Substitutions in a minibinder against an MD-2-related lipid-recognition protein

The target is the MD-2-related lipid-recognition domain-containing protein from Opisthorchiidae.

Target sequence: MRVHLSLLLVTTAFTFLSAMNVDYTLCAPGVPVVSVSVEPCSRLPCKLARGIRTTFRIQFEADDNISDLGRAELYSINWGVAVPFPMNKPEICESVLPKCPLEAGVLYTYTKSTSIPKSHSRMDTTLQWKLRNSAGETLLCVEYPVEIA

Starting binder sequence: MKLTKEQKETAKAYLNIHFKDPAYIGNPEYKKAKKEFLKKLGKAAGADPEFIENIDKLSDEEQEEFVKKVLEKSQ

Every structure here, and every gain, loss or tie, is a computational estimate rather than a measurement.

What does Tyr30Trp do in the binder's second helix, where the tyrosine rests against target Tyr75 and Pro84? Predicted affinity rises, and this candidate becomes the running best. Trp30 lies on target Val83 and the binder shifts, bringing its Ala13, Ile17 and His18 against target Met123, His120 and Val83, respectively. The broader ring probably encourages a fit whose packing outweighs the hydrogen bonds lost by binder Glu6 and Glu9.

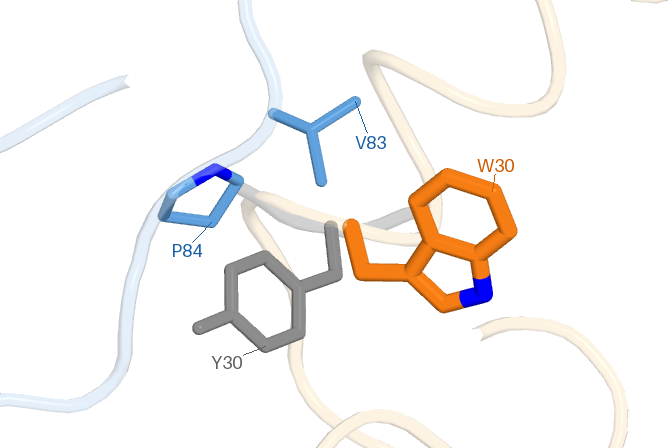
Tyr30Trp near target Val83 and Pro84, with the old binder overlaid on the new pose, the old side chain gray, the new one orange and target residues blue. These views use one predicted model apiece and draw its polar contacts as dashes; the discussion ignores those that don't recur across predictions.

Ala13, in the binder's first helix, touches target Met123. How does Ala13Val fare? The calculation disfavors it. Valine meets target Val83, His120 and Ser121, while binder Trp30 and Ala33 both leave Val83. In this setting, the added bulk may gain local contact at the second helix's expense.

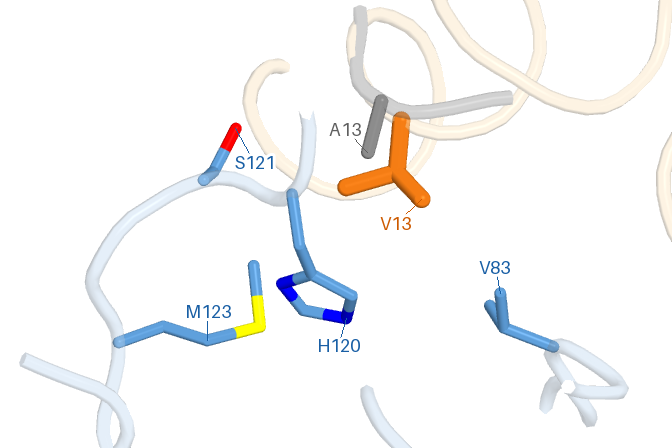
Ala13Val among target Val83, His120, Ser121 and Met123, with the old binder overlaid on the new pose.

What if Tyr14Phe removes the hydroxyl from a first-helix ring that lies on target Val83? Predicted affinity falls. Phe14 still touches Val83, but binder Trp30 and Ala33 lose that residue, and Ala13 loses target Met123. The cost seems to lie in how the rest of the binder settles.

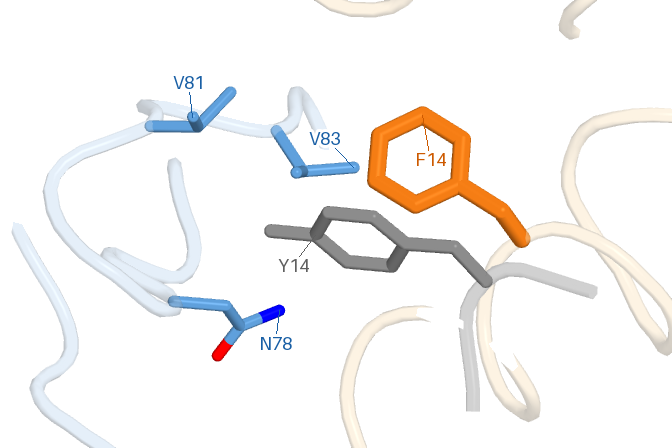
Tyr14Phe beside target Asn78, Val81 and Val83.

Binder Thr10, also in the first helix, sits against target Asn78. What follows from Thr10Ala? Predicted affinity falls sharply, and the binder can no longer be placed reliably. There are no new contacts to interpret, but alanine may be too small to supply the packing that threonine provides.

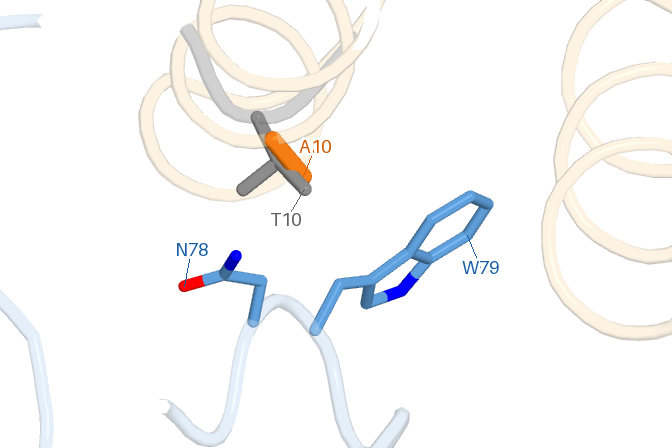
Thr10Ala with target Asn78 and Trp79.

How do Ala13Met, Phe37Ser and Leu41Ala fare together? Ala13 touches target Met123, while in the second helix Phe37 covers target Trp79 and Val81, and Leu41 also meets Trp79. The candidate is strongly disfavored and yields no dependable bound structure. Stripping two large hydrophobic groups from around Trp79 is a plausible cause, although the methionine could contribute too.

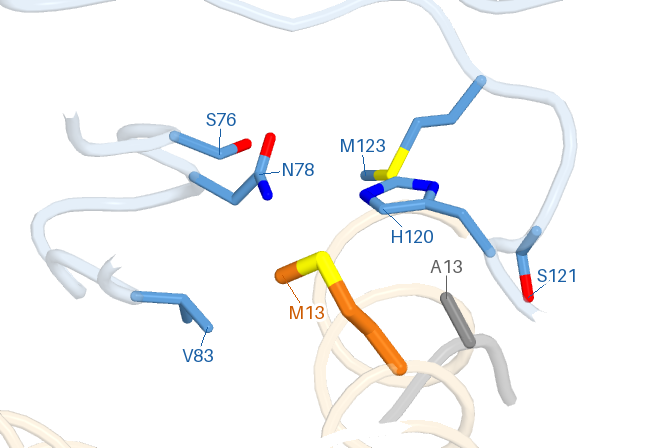
Ala13Met near target Val83, His120, Ser121 and Met123.

What comes of combining Tyr14Phe, Ile17Leu and Trp30Tyr, when the two original rings touch target Val83 and the first-helix isoleucine touches target His120 and Ser121? The result is a fall in predicted affinity. Phe14 only grazes Val83, Leu17 lies along target Pro117, Ser119 and His120, and Tyr30 moves to target Pro84. Thinner coverage of Val83 may be responsible, but the three effects cannot be separated.

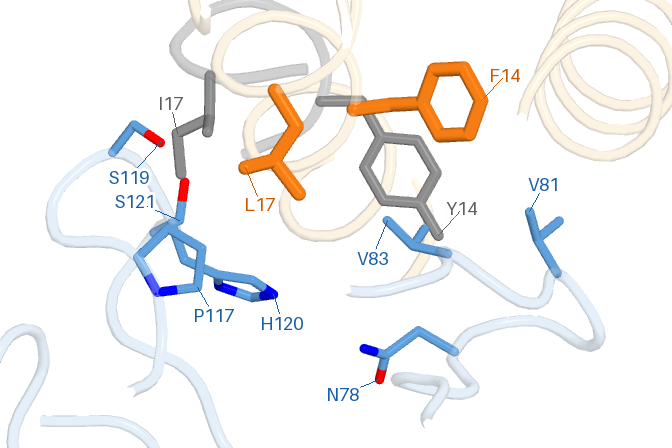
Ile17Leu and Tyr14Phe near target Val83, Pro117, Ser119, His120 and Ser121.

Glu29, in the binder's second helix, touches target Pro84 and lies near another negative charge, target Glu73. What does reversing its charge with Glu29Lys do? Predicted affinity drops steeply, and no trustworthy pose emerges. Simple electrostatics would suggest that lysine suits a spot near Glu73, so the contacts do not explain this result.

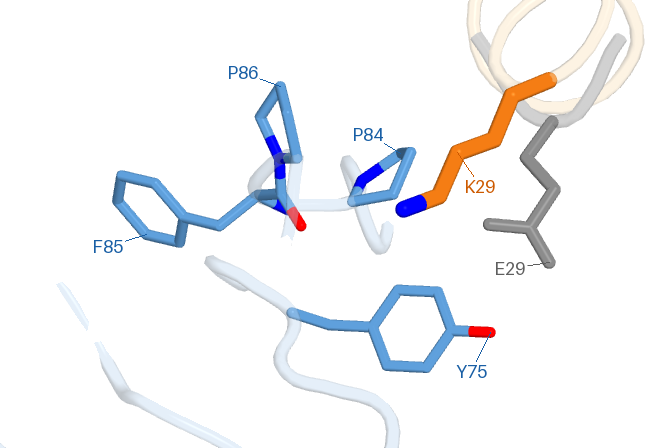
Glu29Lys near target Tyr75, Pro84, Phe85 and Pro86, with the variant overlaid on the earlier pose.

How does the calculation treat Ile17Asp with Trp30Phe, replacing the residue against target His120 and Ser121 and a ring on target Val83? It disfavors the pair. Asp17 keeps both neighbors and hydrogen-bonds to the backbone and side chain of Ser121, and Phe30 still touches Val83. However, binder Tyr24 loses its hydrogen bond to the backbone of target Pro84. That loss or the smaller ring may outweigh the new bonds.

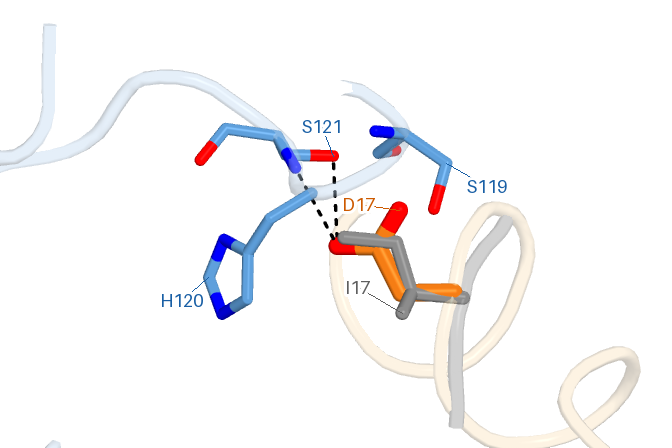
Ile17Asp alongside target Ser119, His120 and Ser121.

What happens when Thr10Ile places a larger, nonpolar side chain where threonine meets target Asn78? Predicted affinity is essentially unchanged, and the running best keeps threonine. Ile10 retains the Asn78 contact. Threonine and isoleucine both branch close to the backbone, so the contrast with alanine suggests that bulk or shape matters more here than the hydroxyl.

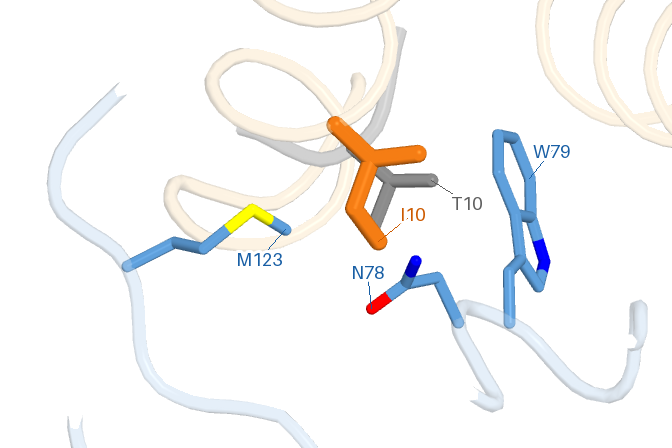
Thr10Ile with target Asn78, Trp79 and Met123.

In the second helix, Trp30 rests on target Val83 and Lys34 has no lasting target contact. What is the effect of Trp30Tyr with Lys34Arg? The pair is disfavored by the calculation. The binder shifts, Tyr30 settles on target Pro84, and Arg34 finds no steady partner. Binder Ala13 and His18 lose the contacts they gained with tryptophan, which points to the reversion as the likelier cause.

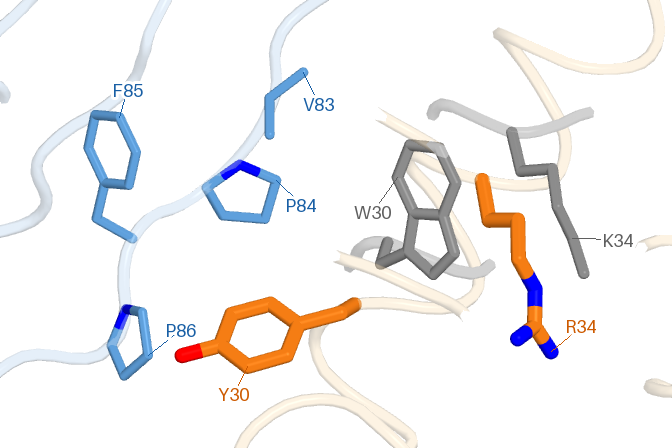
Trp30Tyr and Lys34Arg with target Val83, Pro84, Phe85 and Pro86.

Gln7, early in the binder's first helix, lies against target Trp79. How does Gln7Tyr turn out? There is a large fall in predicted affinity, with no reliable placement of the binder. Aromatic rings often pack well together, but a rigid tyrosine may not fit where flexible glutamine does.

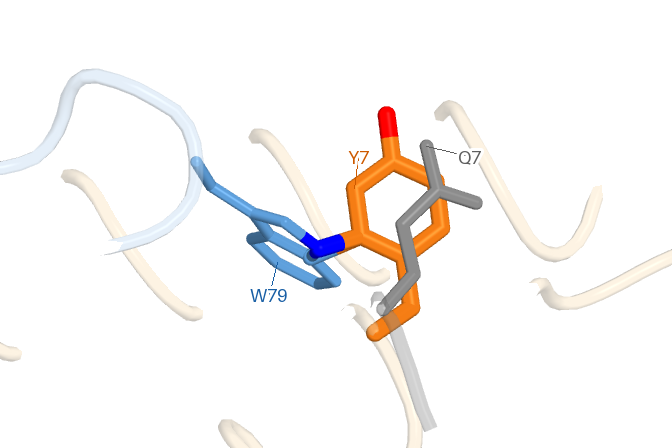
Gln7Tyr next to target Trp79.

What do Leu3Val, Thr10Ile and Glu29Asp do as a set? Leu3, in the opening loop, brushes target Trp79, while Thr10 touches target Asn78 and Glu29 touches target Pro84. Predicted affinity falls. Val3 has no steady contact, Ile10 reaches Asn78 and target Met123, and Asp29 stays on Pro84. Binder Ala13 and Phe37 lose target Met123 and Val81, respectively. Because Thr10Ile alone is neutral, suspicion falls on the two shortened side chains or on the combination.

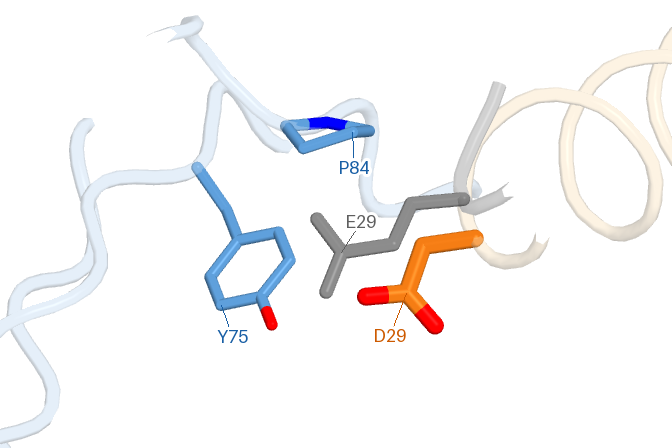
Glu29Asp beside target Tyr75 and Pro84.

What if Ala13Ser adds a hydroxyl to the small first-helix side chain that touches target Met123? Predicted affinity holds about steady, and the running best keeps alanine. Ser13 rests on the same methionine. Serine is probably close enough to alanine in size to preserve the fit, while its hydroxyl finds no hydrogen-bond partner on the target.

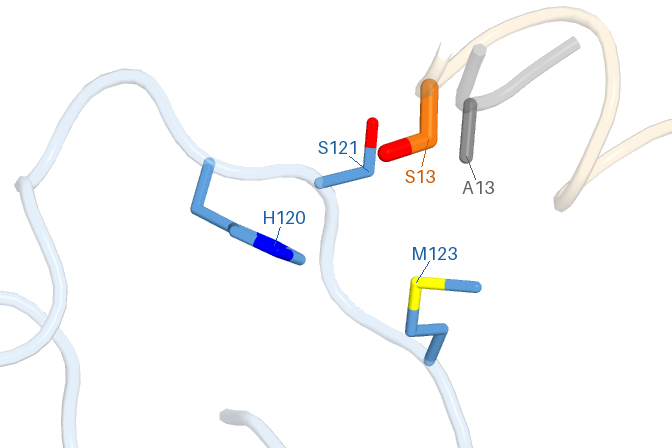
Ala13Ser near target His120, Ser121 and Met123.

Binder Tyr14 and His18 both meet target Val83 from the first helix, and Ala23, in the following loop, grazes target Pro86. What results from Tyr14Phe, His18Tyr and Ala23Asp? The calculation favors this candidate, and all three substitutions join Trp30 in the running best. Phe14 and Tyr18 stay on Val83, although Trp30 leaves it, and Asp23 rests against Pro86. Tyr18 also lies against target His120 and hydrogen-bonds to both it and target Asn78. Since Tyr14Phe alone is disfavored, this bridge is an appealing explanation, though no candidate separates it from Asp23 or from the combination.

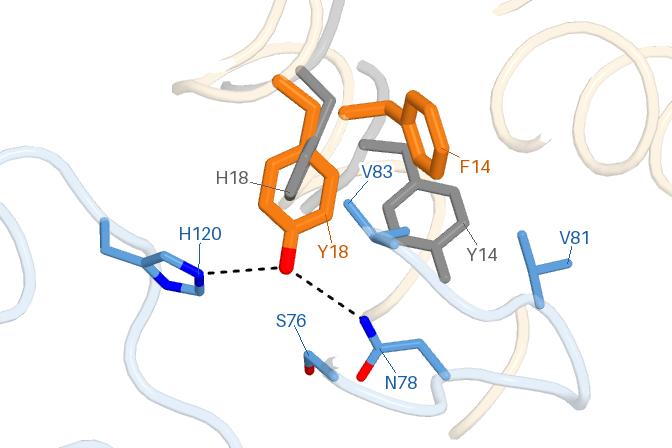
His18Tyr and Tyr14Phe among target Ser76, Asn78, Val81, Val83 and His120.

Binder Ile17 now lies against target Pro117 and His120, while Asp21, in the loop after the first helix, only brushes Pro117. How do Ile17Asp and Asp21Trp fare together? Predicted affinity rises, and both substitutions pass into the running best. Asp17 touches target His120 and Ser121, again hydrogen-bonding to the serine's backbone and side chain. Trp21 spreads across target Phe85, Pro86, Pro117 and His120, a patch of rings well suited to a broad aromatic group. Binder Trp30 also returns to target Val83, and Tyr24 recovers its hydrogen bond to the backbone of target Pro84. Asp17 makes the same bonds in the disfavored pairing with Phe30, so they seem to pay off only in suitable company, and the gain cannot be assigned to either substitution alone.

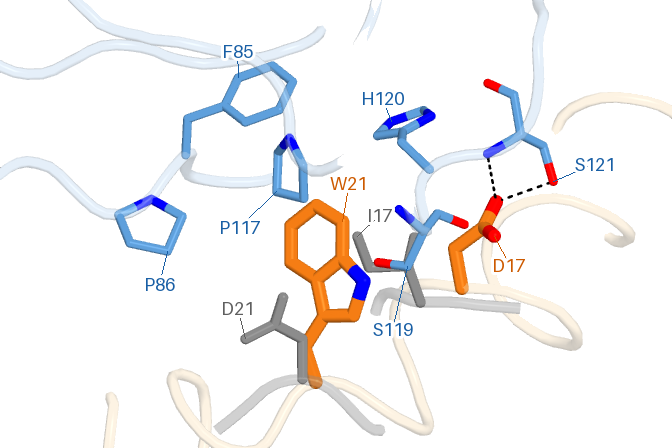
Ile17Asp and Asp21Trp with target Phe85, Pro86, Pro117, Ser119, His120 and Ser121.

What does Ala13Val do in the present running best, where the alanine again touches target Met123? This time it is favored by the calculation, and valine is kept. Val13 stays on Met123, and binder Trp30 and Ala33 hold their places on target Val83, though Trp21 gives up target Pro86. The substitutions adopted since the earlier attempt may steady the binder enough for valine to add hydrophobic contact without displacing the second helix. The same substitution can thus be favored or disfavored depending on its neighbors.

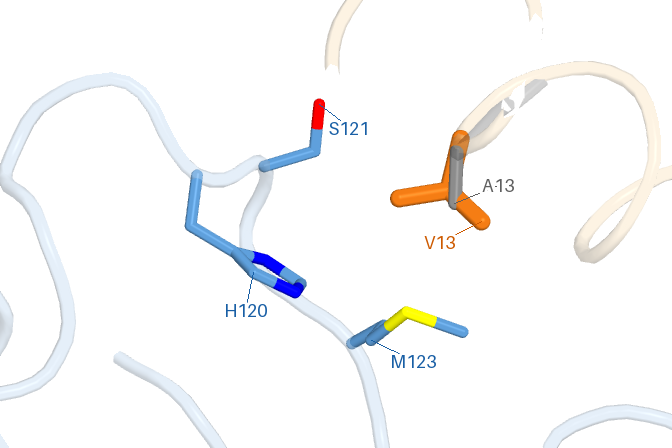
Ala13Val beside target His120, Ser121 and Met123.

This last candidate is the best overall, carrying Ala13Val, Tyr14Phe, Ile17Asp, His18Tyr, Asp21Trp, Ala23Asp and Tyr30Trp. Its predicted affinity is far above that of the starting binder, and its interface is modelled with confidence.

Final binder sequence: MKLTKEQKETAKVFLNDYFKWPDYIGNPEWKKAKKEFLKKLGKAAGADPEFIENIDKLSDEEQEEFVKKVLEKSQ

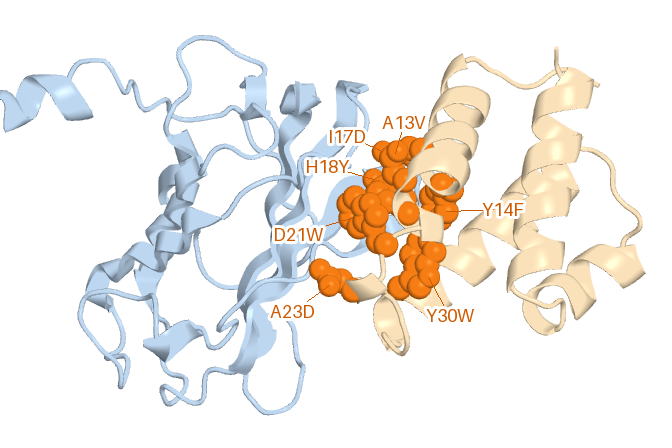
The whole final complex, with the target pale blue, the binder pale orange and the side chains that differ from the start shown as orange spheres.

Against this target, the predictions favor a binder that surrounds target Trp79, covers target Val83 and reaches the target stretch from Pro117 to Met123. Binder Gln7, Thr10, Phe37, Leu41 and Ala44 enclose Trp79, while Glu6 and Lys40 hydrogen-bond to its backbone. Position 10 appears to need some bulk, with threonine and isoleucine serving about equally. Over Val83, the calculation favors aromatic rings at binder positions 14, 18 and 30, with tryptophan preferred at 30. Along the remaining stretch, the favored combination is binder Val13 on target Met123, Asp17 bonded to target Ser121, Tyr18 bridging target Asn78 and His120, and Trp21 across target Phe85, Pro117 and His120.

The predictions argue against alanine at binder position 10, tyrosine at 7, lysine at 29 and smaller rings at 30. Shrinking Phe37 and Leu41 also looks risky, though that evidence comes from a combined change. Val13, Phe14 and Asp17 each appear in disfavored candidates too, so the calculation supports them only alongside suitable neighbors.